Biochemist: The target is the RRM domain of human epithelial splicing regulatory protein 2: DCVRLRGLPYTATIEDILSFLGEAAADIRPHGVHMVLNQQGRPSGDAFIQMTSAERALAAAQRCHKKVMKERYVEVVPCST

The starting antibody Fv is: VH: QVQLVQSGAEVKKPGASVKVSCKASGYTFTDGFIHWVRQAPGQGLEWMGYIYPDDGRTNYHQNFKDRVTMTRDTSISTAYMELSRLRSDDTAVYYCARSRVTPSGIPGLDPWGQGTTVTVSS VL: DIVMSQSPSSLSASVGDRVTITCKSSQSLYSDYDGKNFLAWYQQKPGKSPKLLIYWASTRASGVPDRFSGSGSGTDFTLTISSLQPEDFATYYCQQSLDGYTFGQGTKLEIK

Structure prediction before any mutation:
């Protein structure tokens, strides 16, 4: 019931992730956006998004996989918690 | 061949606006970003912002966000940059340039348009 | 903004010389995810638009002669021209693209 975002821009914010997910952002659990940070406190290129169900996670991945966030396309794949 | 061709030189008075066009050819216009970069006489390069032609989203440098508007018309593969409330220190050559979207990050700006000279004088 | 500092601001050299130009950024340009430094080099001749030479610090753009090479990582980068040709006399700019888009102030390479 989660999705993994890979290839995030180093300038990515939580707001950028929500905008990128669009309609699917409504299916995110409270406090469900978890950005992985590098040693300098910047995005490492990964984030994990806790979704309300496995069905919603799959739908988000199908809709958003390889869509563009800022200057890059981003991979969105289902993952297990 | 991939090309960006810009509109011709402009002479403006302070307080006016200028709109520069950048027509793309030789690639799918919606597959990349169009950046705008200016160069004042004898000075270096200053990045102003970009537009993503696919959905029209923009990112403006803080120094220009109050005065710049970047748009595009995908039916004619053309990007536009409009700068308002012109001042004499806006006198510069304005370039458009493309960046590709890749899975491995930003590979730089290529190609560049030929540049459009904008002169702002009273 | 990430500040980009080039050195030298100008230099004179002869055809056939080996030339190095350096660029230093105020922050690391290395992307852990991509394994790349987001640093590009451009050449600009008087009255002309810039031309991309190198991206990702060391990758030569299509059509750029082998005498141009880029090296470095993190905050310190170098453009090397191994044997200057008459057409290489120009101004060179580095540019970061990790966080925004910032150019160095330029290095003017003149014929001696």
């Amino acid at each position: 019931d989660c999705v993994r975002l890979r290839g995030l821009p180093y300038t990515a914010t939580i707001e950028d992730i929500l905008s990128f997910l669009g309609e699917a952002a409504a299916d995110i659990r409270p406090h469900g956006v978890h950005m992985v940070l590098n040693q300098q406190g910047r995005p490492s290129g990964d984030a994990f998004i806790q979704m309300t169900s496995a069905e919603r996670a799959l739908a988000a991945a199908q809709r958003c996989h390889k869509k563009v966030m800022k200057e890059r396309y981003v991979e969105v794949v289902p993952c297990s918690t | 061949q991939v090309q960006l061709v810009q509109s011709g030189a402009e002479v403006k008075k302070p307080g006016a606006s200028v709109k520069v066009s950048c027509k793309a050819s030789g690639y799918t216009f919606t597959d990349g970003f169009i950046h705008w970069v200016r160069q004042a006489p004898g000075q270096g390069l200053e990045w102003m912002g970009y537009i993503y032609p696919d959905d029209g989203r923009t990112n403006y440098h803080q120094n220009f966000k109050d005065r710049v508007t970047m748009t595009r018309d995908t039916s004619i593969s053309t990007a536009y940059m409009e700068l308002s409330r012109l001042r004499s220190d806006d006198t510069a050559v304005y370039y458009c340039a493309r960046s590709r979207v890749t899975p491995s990050g930003i590979p730089g700006l290529d190609p560049w348009g030929q540049g459009t000279t904008v002169t702002v004088s009273s | 903004d990430i500040v980009m500092s080039q050195s030298p601001s100008s230099l004179s050299a002869s055809v056939g010389d080996r030339v190095t130009i350096t660029c230093k950024s105020s922050q690391s340009l290395y992307s852990d995810y991509d394994g790349k430094n987001f640093l590009a080099w451009y050449q600009q001749k008087p009255g002309k638009s810039p031309k991309l030479l190198i991206y990702w610090a060391s990758t030569r753009a299509s059509g750029v002669p082998d005498r141009f090479s880029g090296s470095g990582s993190g905050t310190d980068f170098t453009l090397t021209i191994s044997s200057l040709q008459p057409e290489d006399f120009a101004t060179y700019y580095c540019q970061q693209s990790l966080d925004g888009y910032t150019f160095g102030q330029g290095t003017k390479l003149e014929i001696k």

Structural biologist: The structures and binding effects are predictions, not measurements, and may be mistaken.

Biochemist: Numbering each chain sequentially, what does heavy F33Y+V101W+G105D do in the first round?

Structural biologist: It is predicted to be deleterious. Originally, heavy F33 rests against target K70 and E71, heavy V101 against target R72 and Y73, and heavy G105 grazes that arginine. Larger side chains may crowd this patch, but the variant cannot be placed reliably.

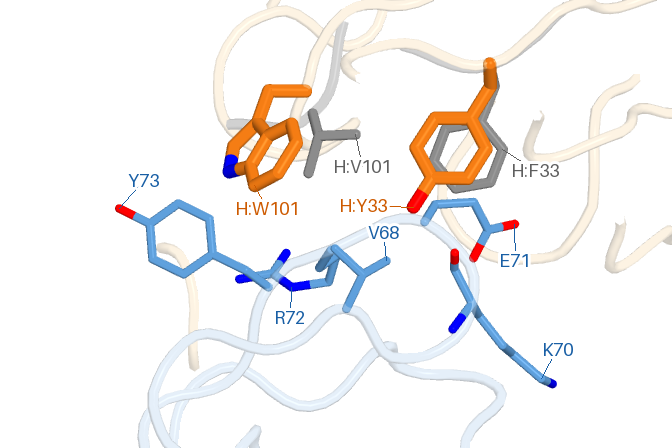
Heavy V101W+F33Y overlaid on the earlier pose near target K70, E71, R72 and Y73, with old side chains gray, new ones orange and the target blue. The close-ups each come from a single predicted structure, whose polar contacts are dashed; the text goes by what most predictions agree on, which may be fewer bonds.

Biochemist: What about heavy I106G with light D32E+Y33G?

Structural biologist: The prediction is deleterious, with no dependable pose. Glycine removes the heavy I106 side chain lying against target E71 and the light Y33 ring covering target R6, G7 and G45. Lost packing and looser loops could both contribute.

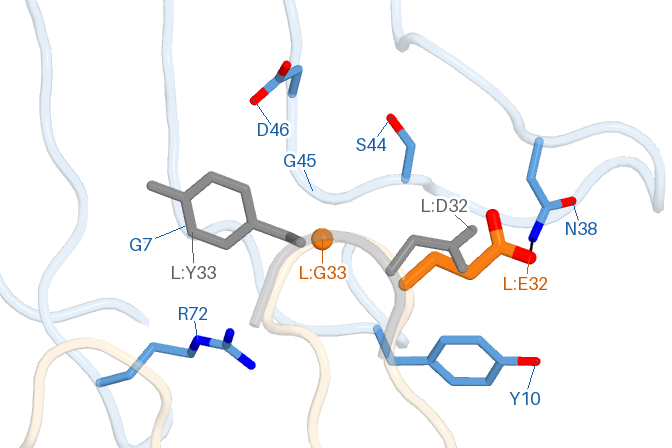
Light Y33G+D32E near target G7, N38 and G45.

Biochemist: And heavy Y50A with light D34G?

Structural biologist: That pair is also predicted to be deleterious. Its placement is uncertain, but alanine lacks the ring that heavy Y50 sets against target E71, and glycine cannot keep light D34's salt bridge to target R72.

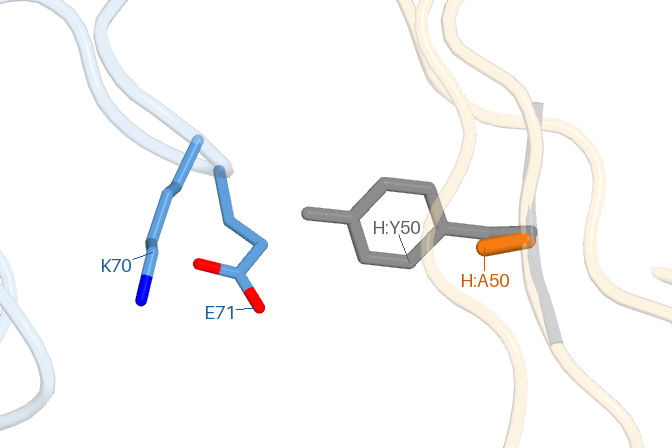
Heavy Y50A overlaid on the earlier pose beside target K70 and E71.

Biochemist: How does heavy R57E+P103L with light L98M fare?

Structural biologist: It comes out as deleterious, without a trustworthy model of the complex. Beforehand, heavy R57 hydrogen-bonds to the target V68 backbone, heavy P103 meets target Y73, and light L98 meets target Y10. Glutamate cannot donate arginine's hydrogen bond, which is one possible cost.

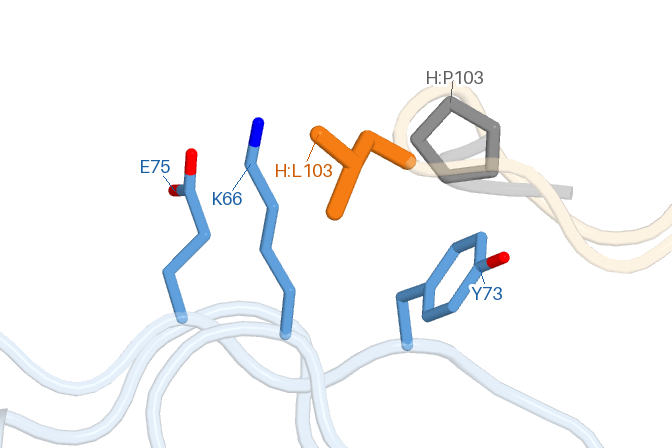
Heavy P103L near target K66, Y73 and E75.

Biochemist: What happens with light D32E+Y33N+Y101R?

Structural biologist: The predicted effect is neutral, so the starting design stays. Light E32 reaches target N38 with a hydrogen bond, and light R101 replaces a hydrogen bond to target E71 with a salt bridge. Heavy H35 and S99 also gain bonds to that glutamate. These gains may offset losing light Y33's packing and its bond to the target G7 backbone.

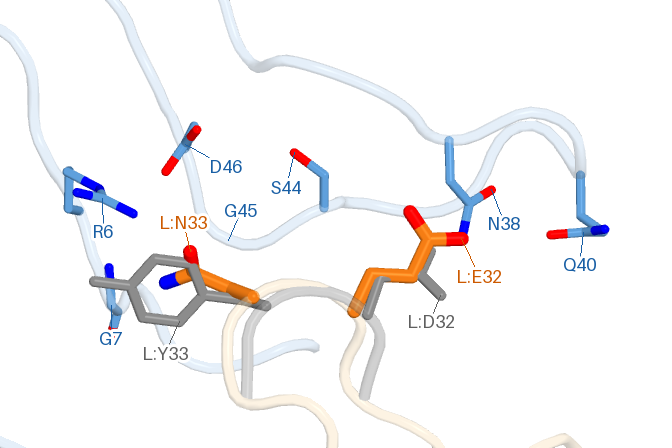
Light Y33N+D32E near target R6, G7, N38 and G45.

Biochemist: And light S31M+Y33R+Y101N?

Structural biologist: This set is predicted to be deleterious. Light S31 has no stable contact to lose, but the two tyrosines hydrogen-bond to target G7 and E71. Both also change in the neutral round, so the particular replacements may matter, though no reliable pose shows how.

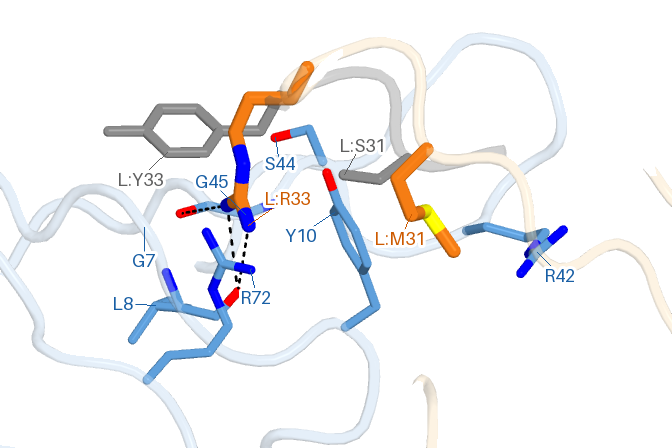
Light Y33R+S31M near target G7, Y10 and G45.

Biochemist: What does heavy D54Y+T102D do?

Structural biologist: It is predicted to be beneficial and becomes the best design so far. The contacts do not explain why: heavy 54 makes no lasting contact, and heavy 102 only brushes target Y73, before and after. Heavy R57 and light Y33 even lose some contacts.

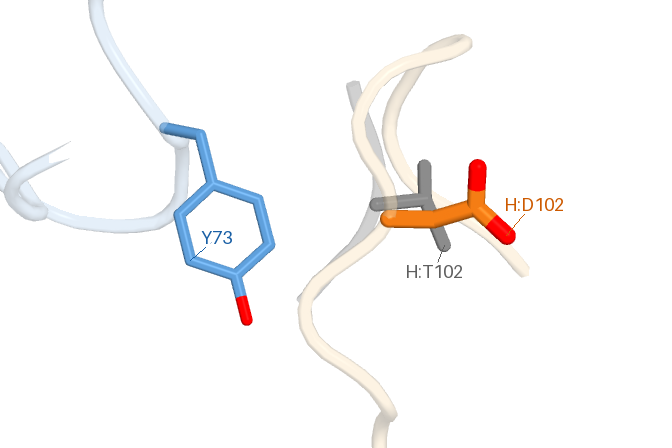
Heavy T102D beside target Y73.

Biochemist: On that background, what about heavy Y52T+V101W with light D32H?

Structural biologist: The prediction is strongly deleterious, and the pose is unresolved. Threonine removes heavy Y52's ring from target V68, while tryptophan may be too bulky where heavy V101 meets target Y73. Light D32 only skims target N38 and S44 beforehand.

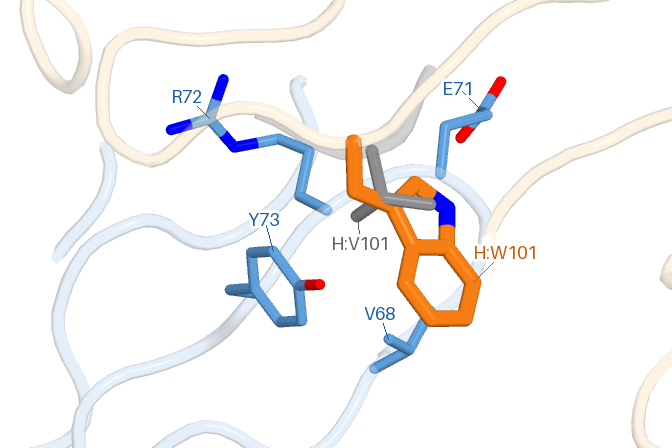
Heavy V101W overlaid on the earlier pose near target V68, R72 and Y73.

Biochemist: And heavy Y52W with light S31Y+A61E?

Structural biologist: These swaps are predicted to be strongly beneficial, and all carry forward. Where serine made no steady contact, light Y31 hydrogen-bonds to the target L8 backbone and nestles against target P9, Y10 and G45. A ring with a polar tip plausibly suits these loops, although its contribution is not isolated. Heavy W52 still covers target V68, and light E61 has no stable contact. Elsewhere, heavy R57 gains a bond to the target K70 backbone and the light S28 backbone bonds to target R42, while heavy F33 and P103 lose some packing.

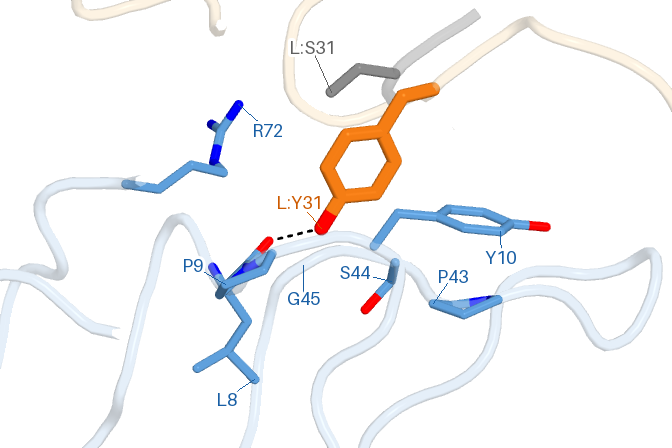
Light S31Y near target L8, P9, Y10 and G45.

Biochemist: What follows from heavy Y50H+R57W with light Y31G?

Structural biologist: A strongly deleterious effect is predicted, and the pose moves. Heavy H50 hardly reaches target E71, which tyrosine both touched and hydrogen-bonded. Heavy W57 leans on target K70 without arginine's backbone bonds. Light G31 bonds to target Y10 through its backbone, but the ring's packing is gone, as are the light chain's backbone bonds to target R42.

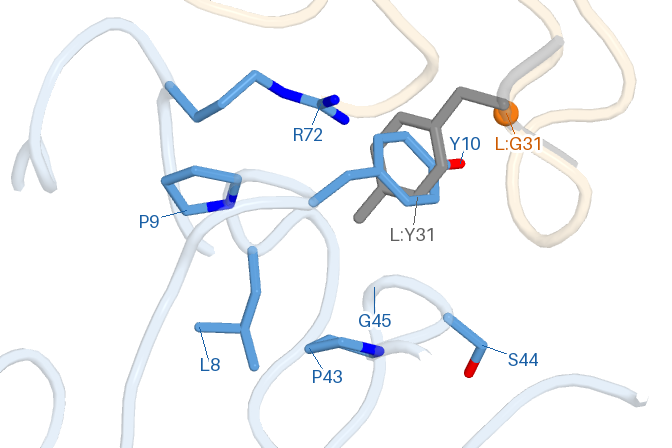
Light Y31G near target L8, P9, Y10 and G45.

Biochemist: How about heavy V101P with light Y31E+Y33N?

Structural biologist: That is predicted to be strongly deleterious, with no convincing placement. It removes both light-chain rings from the target surface around G7, Y10 and G45, probably sacrificing their packing. Proline might also distort the heavy loop facing target Y73.

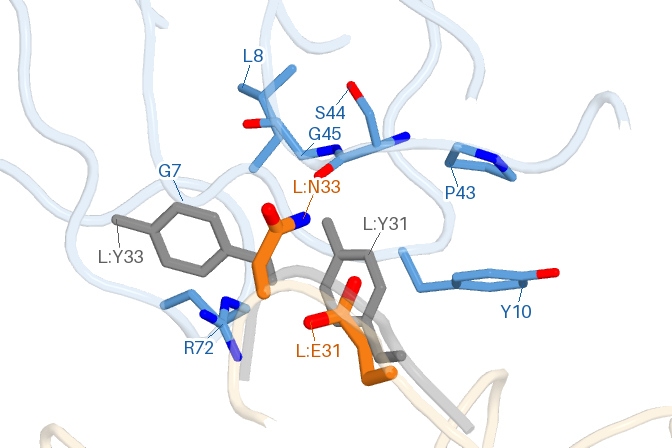
Light Y31E+Y33N overlaid on the earlier pose near target G7, Y10 and G45.

Biochemist: And heavy Y50I+S104Q?

Structural biologist: Again the prediction is strongly deleterious. Heavy I50 loses tyrosine's packing and hydrogen bond with target E71, and heavy R57 loses its bond to target K70. Heavy Q104 gives up only a glancing touch of target R72, so the tyrosine seems the likelier cause.

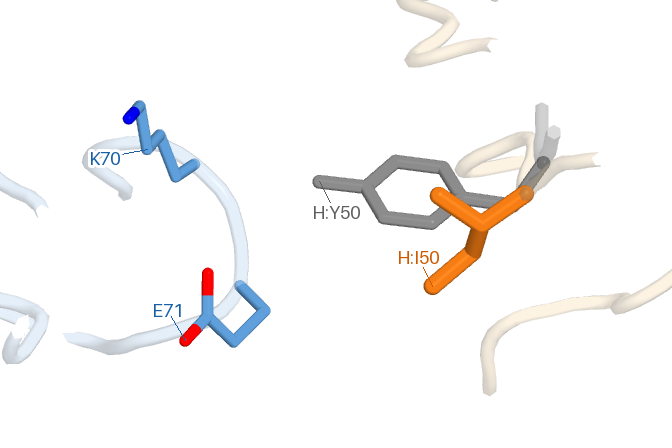
Heavy Y50I beside target K70 and E71.

Biochemist: What does heavy G105D with light L98V do?

Structural biologist: It is predicted to be strongly deleterious. Light V98 still touches target Y10, and heavy D105 loses only a faint contact with target R72. The cost may be indirect: despite new packing by neighboring residues, heavy I106 leaves target E71, and the light S28 and Y30 backbones release target R42.

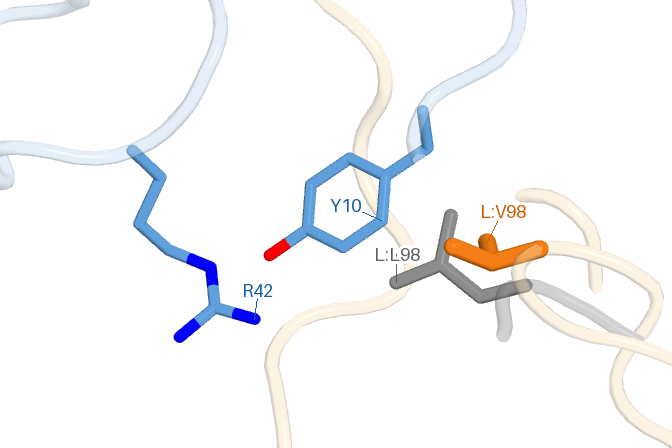
Light L98V near target Y10 and R42.

Biochemist: What about heavy V101L+S104D with light D32E?

Structural biologist: This round is predicted to be beneficial, giving a new best design so far. The longer heavy L101 spans target V68 and Y73, where valine reached only the latter, and heavy P103 returns to that tyrosine. Light E32 keeps an existing hydrogen bond to target N38, while heavy D104 has no persistent contact. Better hydrophobic packing is a reasonable explanation, though the swaps arrive together.

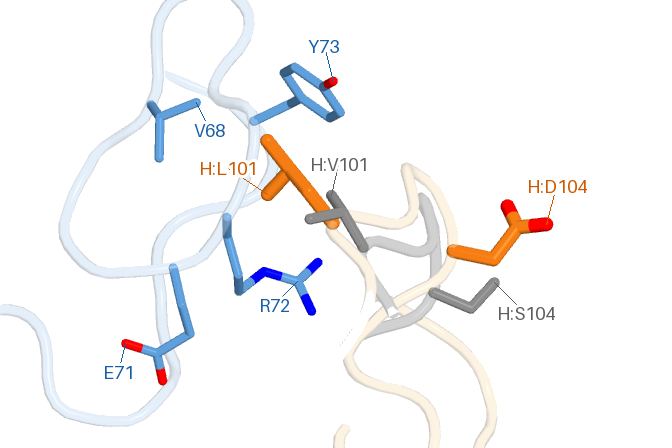
Heavy V101L+S104D near target V68, R72 and Y73.

Biochemist: From there, how does heavy L101M+I106H fare?

Structural biologist: The predicted effect is strongly deleterious. Heavy M101 adds contacts with target E71 and R72, but heavy H106 loses isoleucine's packing against that glutamate. Heavy Y50 and R57 lose their bonds to target E71 and K70, and heavy P103 leaves target Y73. Methionine's wider reach apparently does not compensate.

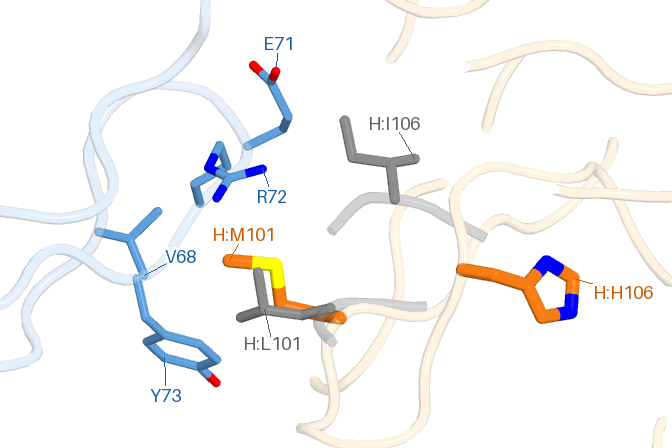
Heavy L101M+I106H near target V68, E71, R72 and Y73.

Biochemist: And light S28R+E32L+Y33H?

Structural biologist: Together they are predicted to be strongly deleterious. Light R28 loses the backbone bond to target R42, perhaps through charge repulsion, and nonpolar light L32 cannot keep the bond to target N38. Light H33 still contacts target G7 and G45, even bonding to the G7 backbone, but no longer covers target R6.

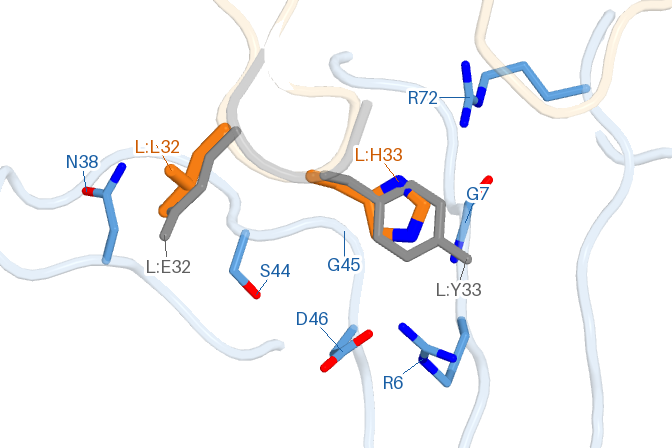
Light Y33H+E32L near target R6, G7, N38 and G45.

Biochemist: What happens with heavy R57L+P103W and light Y30W?

Structural biologist: The combination is predicted to be deleterious. Heavy W103 reaches target K66 as well as Y73, and light W30 keeps the backbone bond to target R42. Heavy L57, however, loses arginine's bonds to the target V68 and K70 backbones, the likeliest cost.

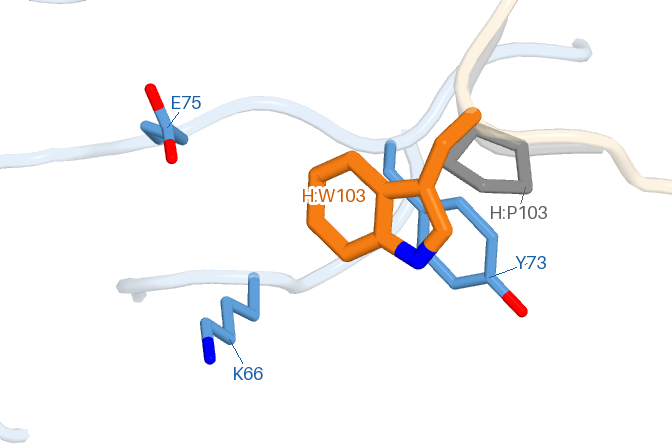
Heavy P103W near target K66, Y73 and E75.

Biochemist: Which design is best overall?

Structural biologist: The one carrying heavy Y52W+D54Y+V101L+T102D+S104D and light S31Y+D32E+A61E. These swaps together are predicted to be strongly beneficial relative to the start, and the interface is modelled with confidence.

Its sequence is: VH: QVQLVQSGAEVKKPGASVKVSCKASGYTFTDGFIHWVRQAPGQGLEWMGYIWPYDGRTNYHQNFKDRVTMTRDTSISTAYMELSRLRSDDTAVYYCARSRLDPDGIPGLDPWGQGTTVTVSS VL: DIVMSQSPSSLSASVGDRVTITCKSSQSLYYEYDGKNFLAWYQQKPGKSPKLLIYWASTRESGVPDRFSGSGSGTDFTLTISSLQPEDFATYYCQQSLDGYTFGQGTKLEIK

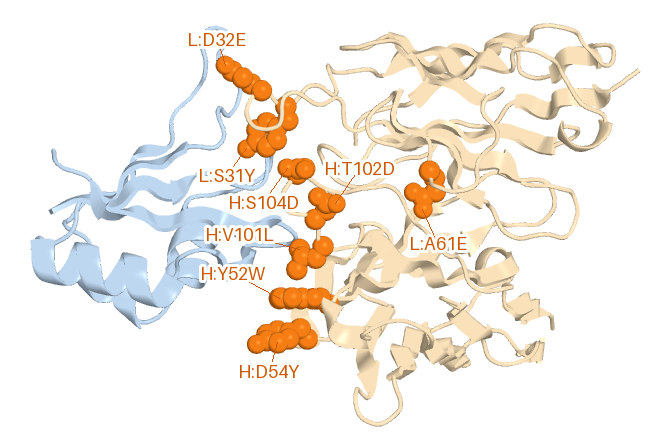
The whole final complex, with the target pale blue, the binder pale orange and side chains that differ from the start as orange spheres.

Biochemist: So what does this target want from a binder?

Structural biologist: The predictions favor covering two patches. Along target V68 to Y73, they favor tyrosine at heavy 50 to pack and hydrogen-bond with target E71, supported by heavy F33 and I106. They also favor an aromatic at heavy 52 against target V68, arginine at heavy 57 for the target backbone, and a medium hydrophobic residue at heavy 101 that joins heavy P103 on target Y73. An acid at light 34 pairs with target R72.

Around target R6 to T11 and N38 to G45, they favor tyrosines at light 31 and 33, a hydrogen-bonding side chain at light 32, and light L98 and D99 against target Y10 and T11. The light S28 and Y30 backbones should stay within reach of target R42.

Because the swaps come in groups, individual preferences remain inferences. Still, the predictions generally disfavor stripping away the contacting rings, placing tryptophan or proline at heavy 101, or trading established hydrogen bonds for extra packing.